Nanobody mutations against a GIY-YIG nuclease family protein

The target is a GIY-YIG nuclease family protein from Sphingomonadales: MEKGGWVYIMANRYRGGMYVGVSADLIRRVHRHRTGEGSAHVAERDKTMLVYAERHEEIEQAIVREKRIKRWRREWKFALIEEENPDWRDLWEVWFSKE

The starting nanobody, numbered sequentially along its chain: EVQLVESGGGVVQPGGSLRLSCAASGFSISNYAVYWYRQAAGIERELIASITRRGSINYVDSVKGRFTISRDNSENTMYLQMNSLRAEDTGLYYCAALDISGPPRDEYWGQGTLVTVSS

Computed backbone of the complex, before any changes:
């Protein structure tokens, strides 16, 4: 059984407000962000676009990475997102169309 | 061992020019996003220019058209060409390199080089 984890970034607009998270089940977690289901956290509610995701083979590696990225300067988070997603496209729409 | 060393700071009159260098050792600068920051007395360190790993360049409005950031991978060095210098450009200038893919240590900082624009 794989024990991997995902580090991801949600945003509300191009170079806007961001939320950095970690999850073993990325699709389920992003769905909750987008719909607001079961979320009580105000900081998460308005950030519905998935703009970045990276997978780690061990959840512990993902947790360490997530804590590090959370403390990064905004411009460093921009660089991370824009390496592969320069226009801040909603990656959820891309993944949904592949299935 | 990874190091960033800034040089090229000095005293210059308003309207003058300086070129700052940021020499990297222990890693290839082409694998990093690279940034210039400045810090004036009594205020927070501010971003002024950046180059991403893929070559995308950004400036803050206060330096656009006056400063040019560049990178020379063969010399493993980043540069900041500063033209039309103003008194408010006075400060300590730092370079930084970020490995966006590389845990556990993601960033390196230089120690800074002082730029003084005499009024």
């Amino acid at each position: 059984m794989e024990k991997g984890g995902w580090v991801y970034i949600m945003a509300n607009r191009y170079r806007g407000g961001m939320y950095v998270g970690v999850s073993a089940d990325l699709i389920r977690r992003v769905h909750r962000h987008r719909t607001g289901e079961g979320s009580a956290h105000v900081a998460e509610r308005d950030k519905t676009m998935l703009v970045y995701a990276e997978r780690h083979e061990e959840i512990e590696q993902a947790i360490v990475r997530e804590k590090r990225i959370k403390r990064w300067r905004r411009e460093w988070k921009f660089a991370l997102i824009e390496e592969e997603n320069p226009d801040w496209r909603d990656l959820w729409e891309v993944w949904f169309s592949k299935e | 061992e990874v190091q960033l060393v800034e040089s090229g700071g000095g005293v210059v009159q308003p309207g003058g020019s300086l070129r700052l260098s940021c020499a990297a050792s222990g890693f290839s600068i082409s694998n990093y996003a690279v940034y210039w920051y400045r810090q004036a007395a009594g205020i927070e360190r501010e971003l002024i220019a950046s180059i991403t790993r893929r070559g995308s360049i950004n400036y803050v409005d206060s330096v656009k058209g006056r400063f040019t950031i560049s990178r020379d991978n063969s010399e493993n060095t980043m540069y900041l060409q500063m033209n039309s210098l103003r008194a408010e450009d006075t400060g300590l200038y730092y370079c930084a390199a970020l490995d966006i893919s590389g845990p556990p240590r993601d960033e390196y900082w230089g120690q800074g080089t002082l730029v003084t624009v005499s009024s």

All structures and binding outcomes here are computed predictions, not measurements.

Problem 1. What's the likely effect of T52L/I100L on the starting binder?

Solution. A predicted gain in binding. In CDR2, T52 has no stable partner, whereas L52 rests against target A79. In CDR3, L100 keeps isoleucine's backbone hydrogen bond to target R65 and its packing against A79, L80 and E83, and also reaches target W72. Either leucine may help by covering more nonpolar surface. This variant becomes the template, the best design so far, on which new mutations are made.

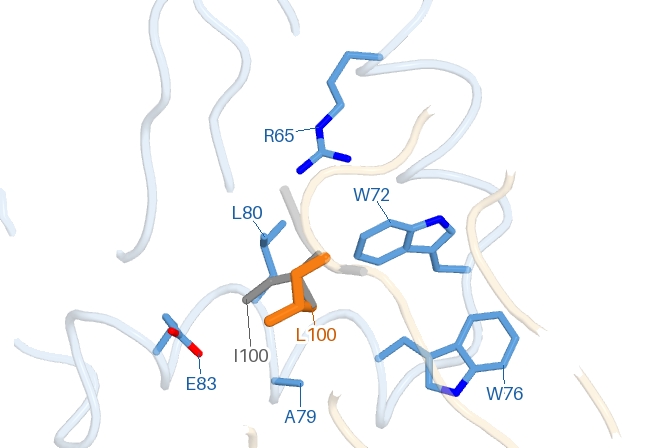
I100L beside target R65, W72, A79, L80 and E83, with the old side chain gray, the new one orange and target residues blue. Each close-up shows one of several predicted models, with close polar atoms joined by dashes; only those that persist from model to model count as bonds in the text.

Problem 2. Does R53N/L100V/G102F weaken or strengthen the binder's grip?

Solution. It weakens the predicted grip greatly, and no reliable pose emerges. Asparagine lacks the charge behind R53's salt bridge to target E83, valine is shorter than the leucine that reaches target W72, and phenylalanine adds bulk where G102 grazes target R65 and R68. Any of these could be responsible. The template stays.

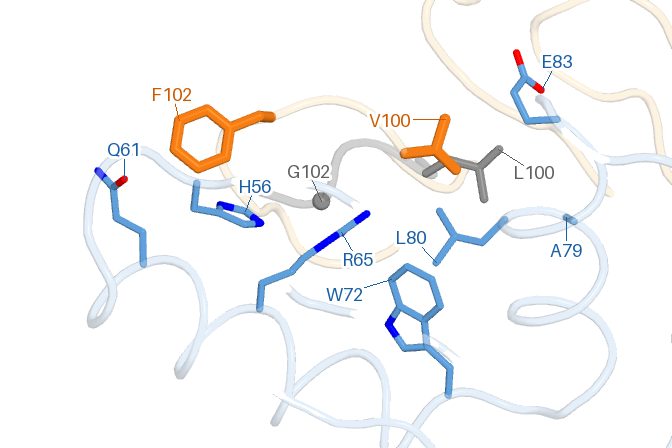
L100V and G102F with target R65, W72, A79, L80 and E83.

Problem 3. Would S28T/A33V/R105V tighten or loosen the grip?

Solution. Tighten it, the prediction says. In CDR1, V33 meets target A79 where alanine had no lasting contact, while position 28 still has no steady partner. Position 105 only brushes target R68, before and after. Binder L52 gains packing against target E82 and binder R53 a backbone hydrogen bond to target E83, though binder R54 loses its salt bridge there. Better cover of A79 and less positive charge near R68 are both plausible benefits. All three mutations enter the template.

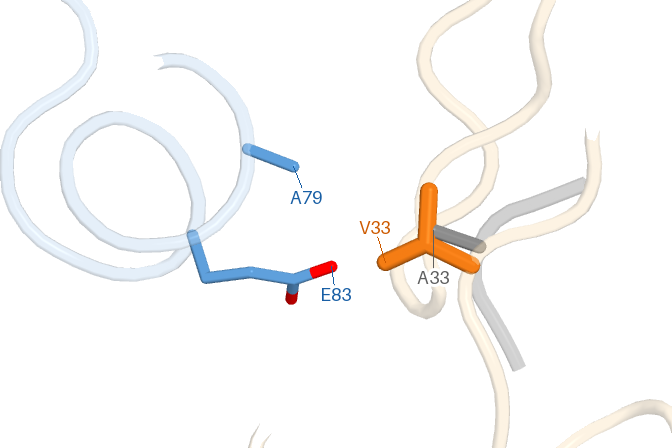
A33V beside target A79 and E83.

Problem 4. What's the likely effect of N58R/L98V?

Solution. A predicted loss in binding. In CDR2, N58 hardly reaches target R15; R58 forms a salt bridge with target E82 but brings its positive charge close to R15. In CDR3, V98 lies against target W76 as leucine does, and binder P103 gains a backbone hydrogen bond to target R68. Repulsion from R15 may outweigh the new bonds, although the step does not separate the mutations. Neither is kept.

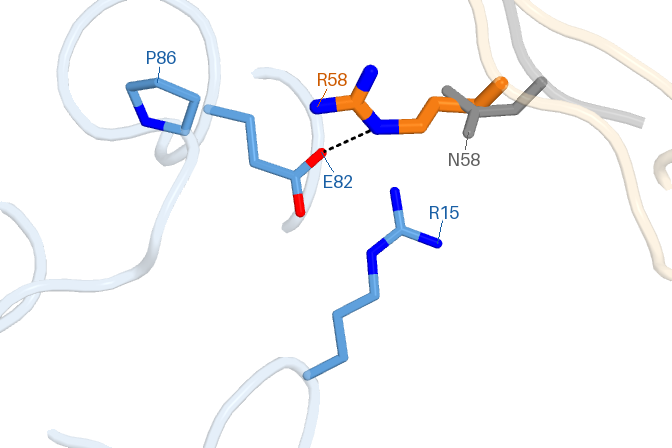
N58R with target R15, E82 and P86.

Problem 5. Does L52I/L98D/S101G weaken or strengthen the grip?

Solution. It weakens the modelled grip sharply, leaving no trustworthy pose. In the template, L52 lies against target A79, E82 and E83, L98 against target W76, and the backbone of S101 bonds to target R65. Burying aspartate against a tryptophan is probably costly, though isoleucine's branching or glycine's flexibility could also matter. The template is unchanged.

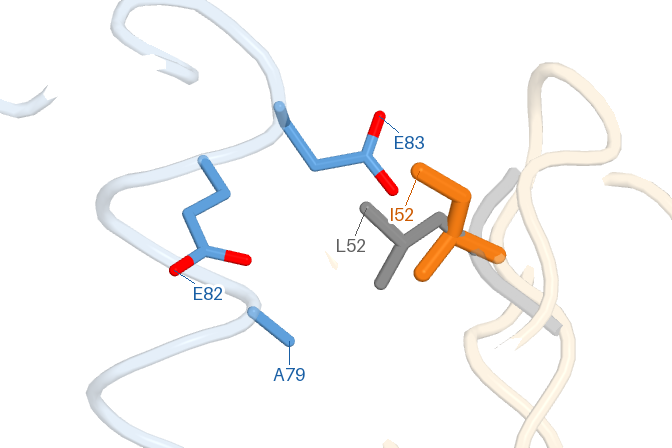
L52I overlaid on the template's pose, near target A79, E82 and E83.

Problem 6. Would L52H/R53N/E107W tighten or loosen the grip?

Solution. Loosen it severely, by prediction, and the binder cannot be placed with confidence. Histidine makes the packing residue at 52 more polar, and asparagine cannot replace R53's salt bridge to target E83. Tryptophan needs much more room where E107 leans on target W76. Without a pose, these remain possible causes only. The template stands.

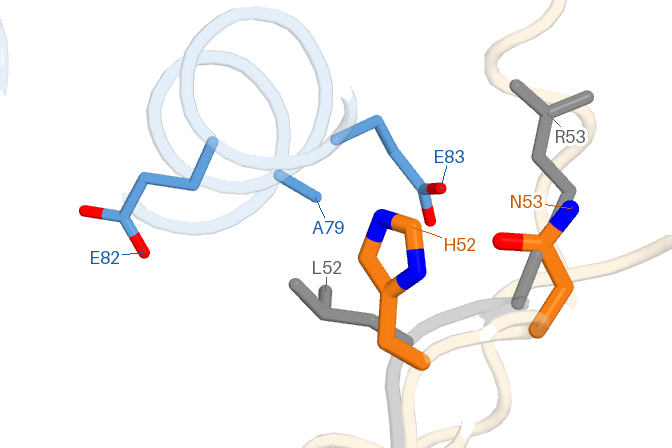
L52H and R53N overlaid on the template's pose, beside target A79, E82 and E83.

Problem 7. What's the likely effect of L52K/R53H/D106N?

Solution. A large predicted loss, with the binder in a different pose. Positions 52 and 53 leave the target helix around E83: K52 hydrogen-bonds to target S97 and the backbone of E93, and H53 meets target K98 and E99. D106 has a salt bridge to target R68 and a hydrogen bond to W72, but N106 merely grazes target R28. The new contacts appear to be poor substitutes, and the template stays.

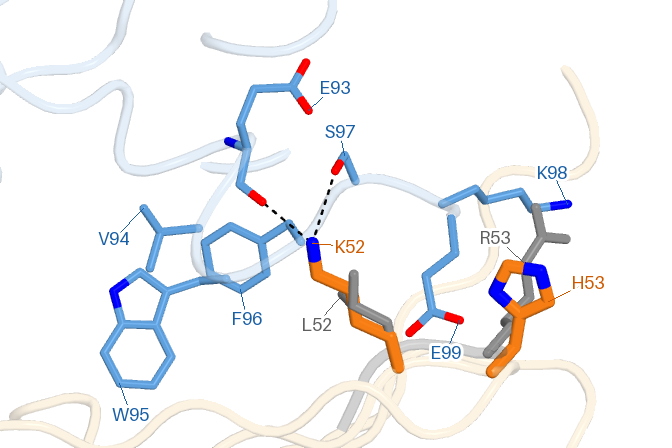
L52K and R53H near target E93, S97, K98 and E99, with the template overlaid on the variant's pose.

Problem 8. Does L52T/S56T/P104D weaken or strengthen the grip?

Solution. It weakens the computed grip greatly. T52 retains target A79 but gives up leucine's contacts with E82 and E83. Binder framework residue Y37 loses its packing against target E75 and its hydrogen bond to W76. These losses seem to outweigh the gains: D104 turns a faint contact with target R68 into a salt bridge, T56 now brushes target E82 and P86, and binder N58 hydrogen-bonds to E82. Nothing is carried forward.

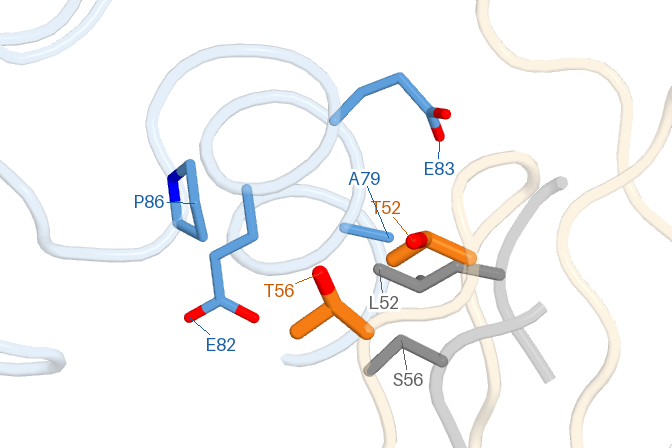
L52T and S56T with target A79, E82, E83 and P86.

Problem 9. Would Y35W/L100Y tighten or loosen the grip?

Solution. Loosen it markedly in the prediction, which finds no dependable pose. In CDR1, Y35 hydrogen-bonds to the backbone of target E75 and rests against E75 and W76; tryptophan is larger and lacks the hydroxyl. Tyrosine likewise adds bulk where L100 fits among target W72, A79, L80 and E83. Crowding at either site is plausible. The template is retained.

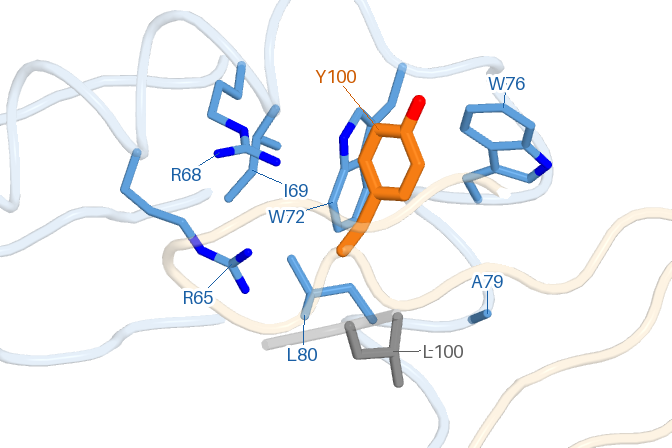
L100Y overlaid on the template's pose, among target R65, W72, W76, A79 and L80.

Problem 10. What's the likely effect of V33F/R54K/N58E?

Solution. A large loss in predicted binding. F33 adds target E83 to valine's contact with A79, but binder Y35 loses hold of target E75 and binder L52 of target E82, perhaps because the ring displaces its neighbors. K54 keeps arginine's salt bridge to target E84 but not its hydrogen bond to the E83 backbone. E58 pairs with target R15 while approaching the like charge of E82, mirroring the conflict in step 4. The template stays.

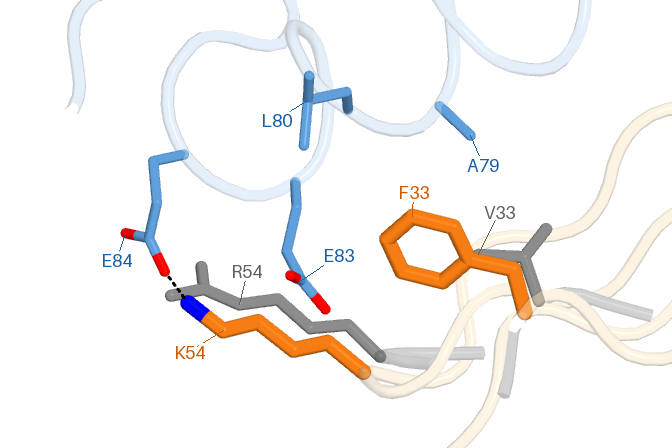
R54K and V33F beside target A79, L80, E83 and E84.

Problem 11. Does Y35R/R54T/D99T weaken or strengthen the grip?

Solution. It weakens the expected grip drastically, and no convincing pose remains. Flexible, charged arginine replaces the ring that lies against target E75 and W76, and threonine cannot make R54's salt bridge to target E84. D99 only skims target W72, though it might help shape CDR3. The cause could lie with any of them, and none is kept.

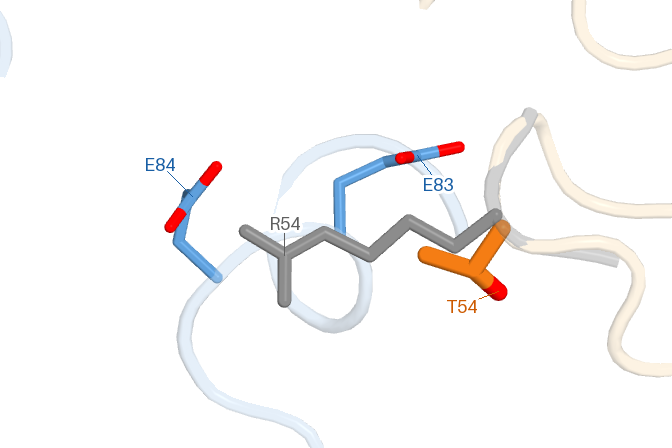
R54T overlaid on the template's pose, near target E83 and E84.

Problem 12. Would L98F/P103E tighten or loosen the grip?

Solution. Loosen it, as modelled, with a shift in pose. F98 still meets target W76, and E103 presses against target R68, which proline only brushes. Binder N58 gains hydrogen bonds to target Y14 and E82, but binder Y35 and Y37 lose contacts with target W76, and binder L47 with target E75. The larger ring may push the binder off these supports. The template is unchanged.

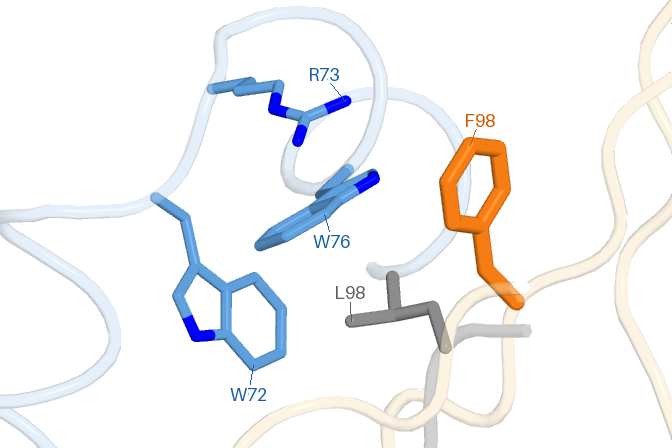
L98F with target W72, R73 and W76.

Problem 13. What's the likely effect of L98G/P104D?

Solution. A large predicted loss, with no credible pose. Glycine removes the side chain that covers target W76, and aspartate replaces a proline in light contact with target R68. Lost packing and a floppier CDR3 are both reasonable explanations. P104D also features in step 8, so it cannot be assumed harmless. The template stands.

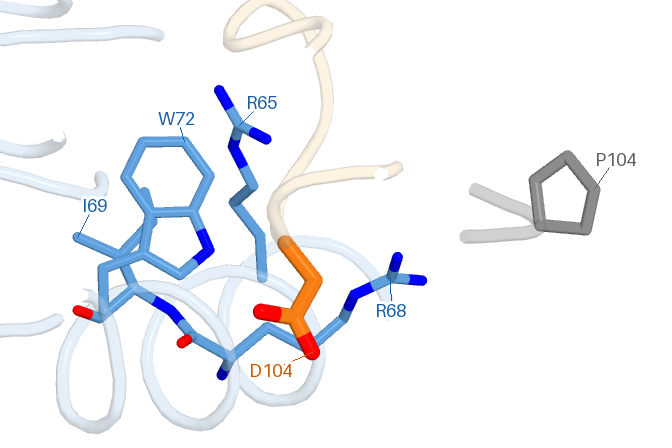
P104D overlaid on the template's pose, near target R65, R68, I69 and W72.

Problem 14. Does L100I/D106F weaken or strengthen the grip?

Solution. It weakens the predicted grip greatly, leaving the binder's placement uncertain. Phenylalanine can make neither D106's salt bridge to target R68 nor its hydrogen bond to W72. Isoleucine supports a pose in the starting design, which casts more suspicion on D106F, but it does not reach W72 there, so the two changes may compound. Neither is kept.

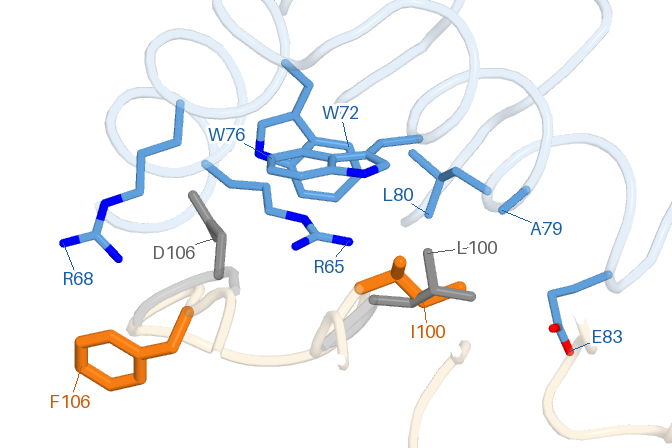
L100I and D106F among target R65, R68, W72, A79 and L80.

Problem 15. Would Y35M/L100E tighten or loosen the grip?

Solution. Loosen it severely, according to a prediction that settles on no firm pose. Methionine lacks the ring and hydroxyl that Y35 presents to target E75 and W76. Glutamate puts a negative charge in L100's largely nonpolar site, close to target E83. Both changes look unfavorable, and the template stays.

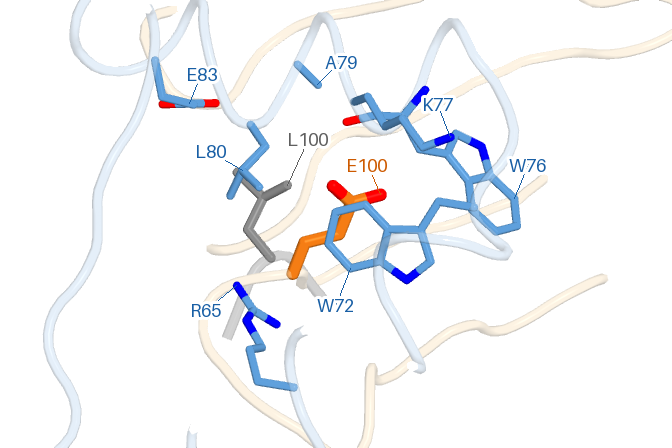
L100E overlaid on the template's pose, among target W72, W76, A79, L80 and E83.

Problem 16. What's the likely effect of L98V/S101W/P104Y?

Solution. A predicted gain in binding. V98 stays against target W76. W101 trades serine's backbone hydrogen bond to target R65 for packing against L80 and E83, and Y104 lies against target R68, which proline only grazes. Binder P103 gains a backbone hydrogen bond to R68, binder V105 reaches W76, and binder E107 forms a salt bridge with target R73. Binder Y37 loses the same contacts as in step 8, so those appear dispensable. The two rings may help by covering more surface, though no mutation is tested alone. All three enter the template.

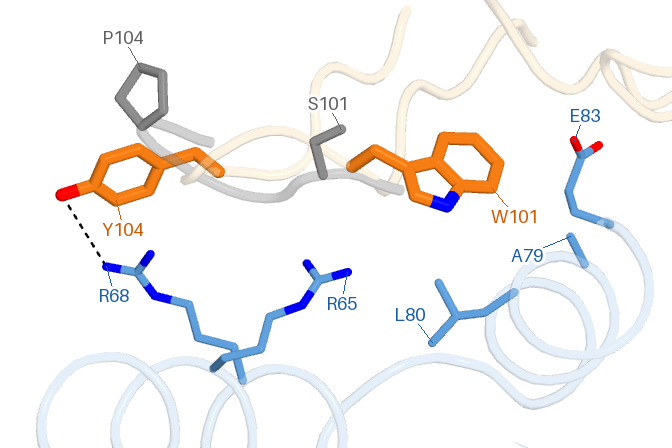
S101W and P104Y with target R65, R68, A79, L80 and E83.

That template is the best design overall and carries S28T/A33V/T52L/L98V/I100L/S101W/P104Y/R105V. It is predicted to bind far better than the starting nanobody, with moderate confidence in the modelled interface.

Its sequence is: EVQLVESGGGVVQPGGSLRLSCAASGFTISNYVVYWYRQAAGIERELIASILRRGSINYVDSVKGRFTISRDNSENTMYLQMNSLRAEDTGLYYCAAVDLWGPYVDEYWGQGTLVTVSS

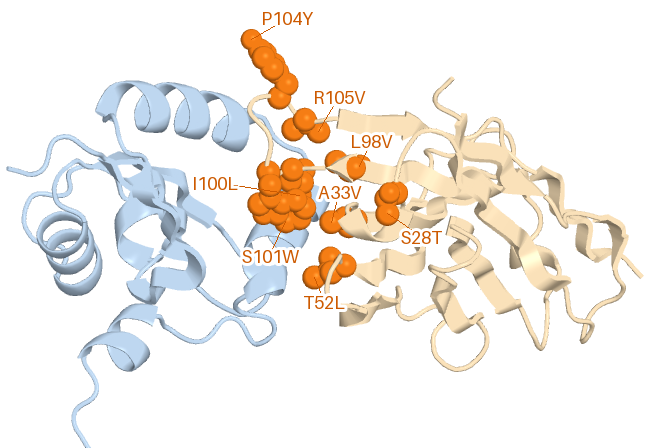
The whole final complex, with the target pale blue, the binder pale orange and side chains that differ from the start as orange spheres.

For this target, the predictions favor well-fitted nonpolar cover over its W72, W76, A79 and L80. The binder supplies this with valine at 33, 98 and 105 and leucine at 52 and 100; leucine also serves at 98. Large rings find room at binder positions 101, against target L80 and E83, and 104, against target R68.

Around that patch, the predictions favor polar partners: binder Y35 and Y37 hydrogen-bonding to target E75, with binder L47 packed alongside, and salt bridges from binder R53, R54 and E107 to target E83, E84 and R73, respectively. Aspartate is the safest choice at binder position 106, although it is not among the final design's main contacts. Neutral asparagine suits position 58, between the opposite charges of target R15 and E82.

The predictions disfavor variants that replace binder Y35, R53 or R54, make 52 polar, charge 58, put an acid at 98, 100 or 104, strip 98 to glycine, or place rings at 33, 98 or 100. Because every step combines mutations, these warnings apply most firmly to the combinations tried.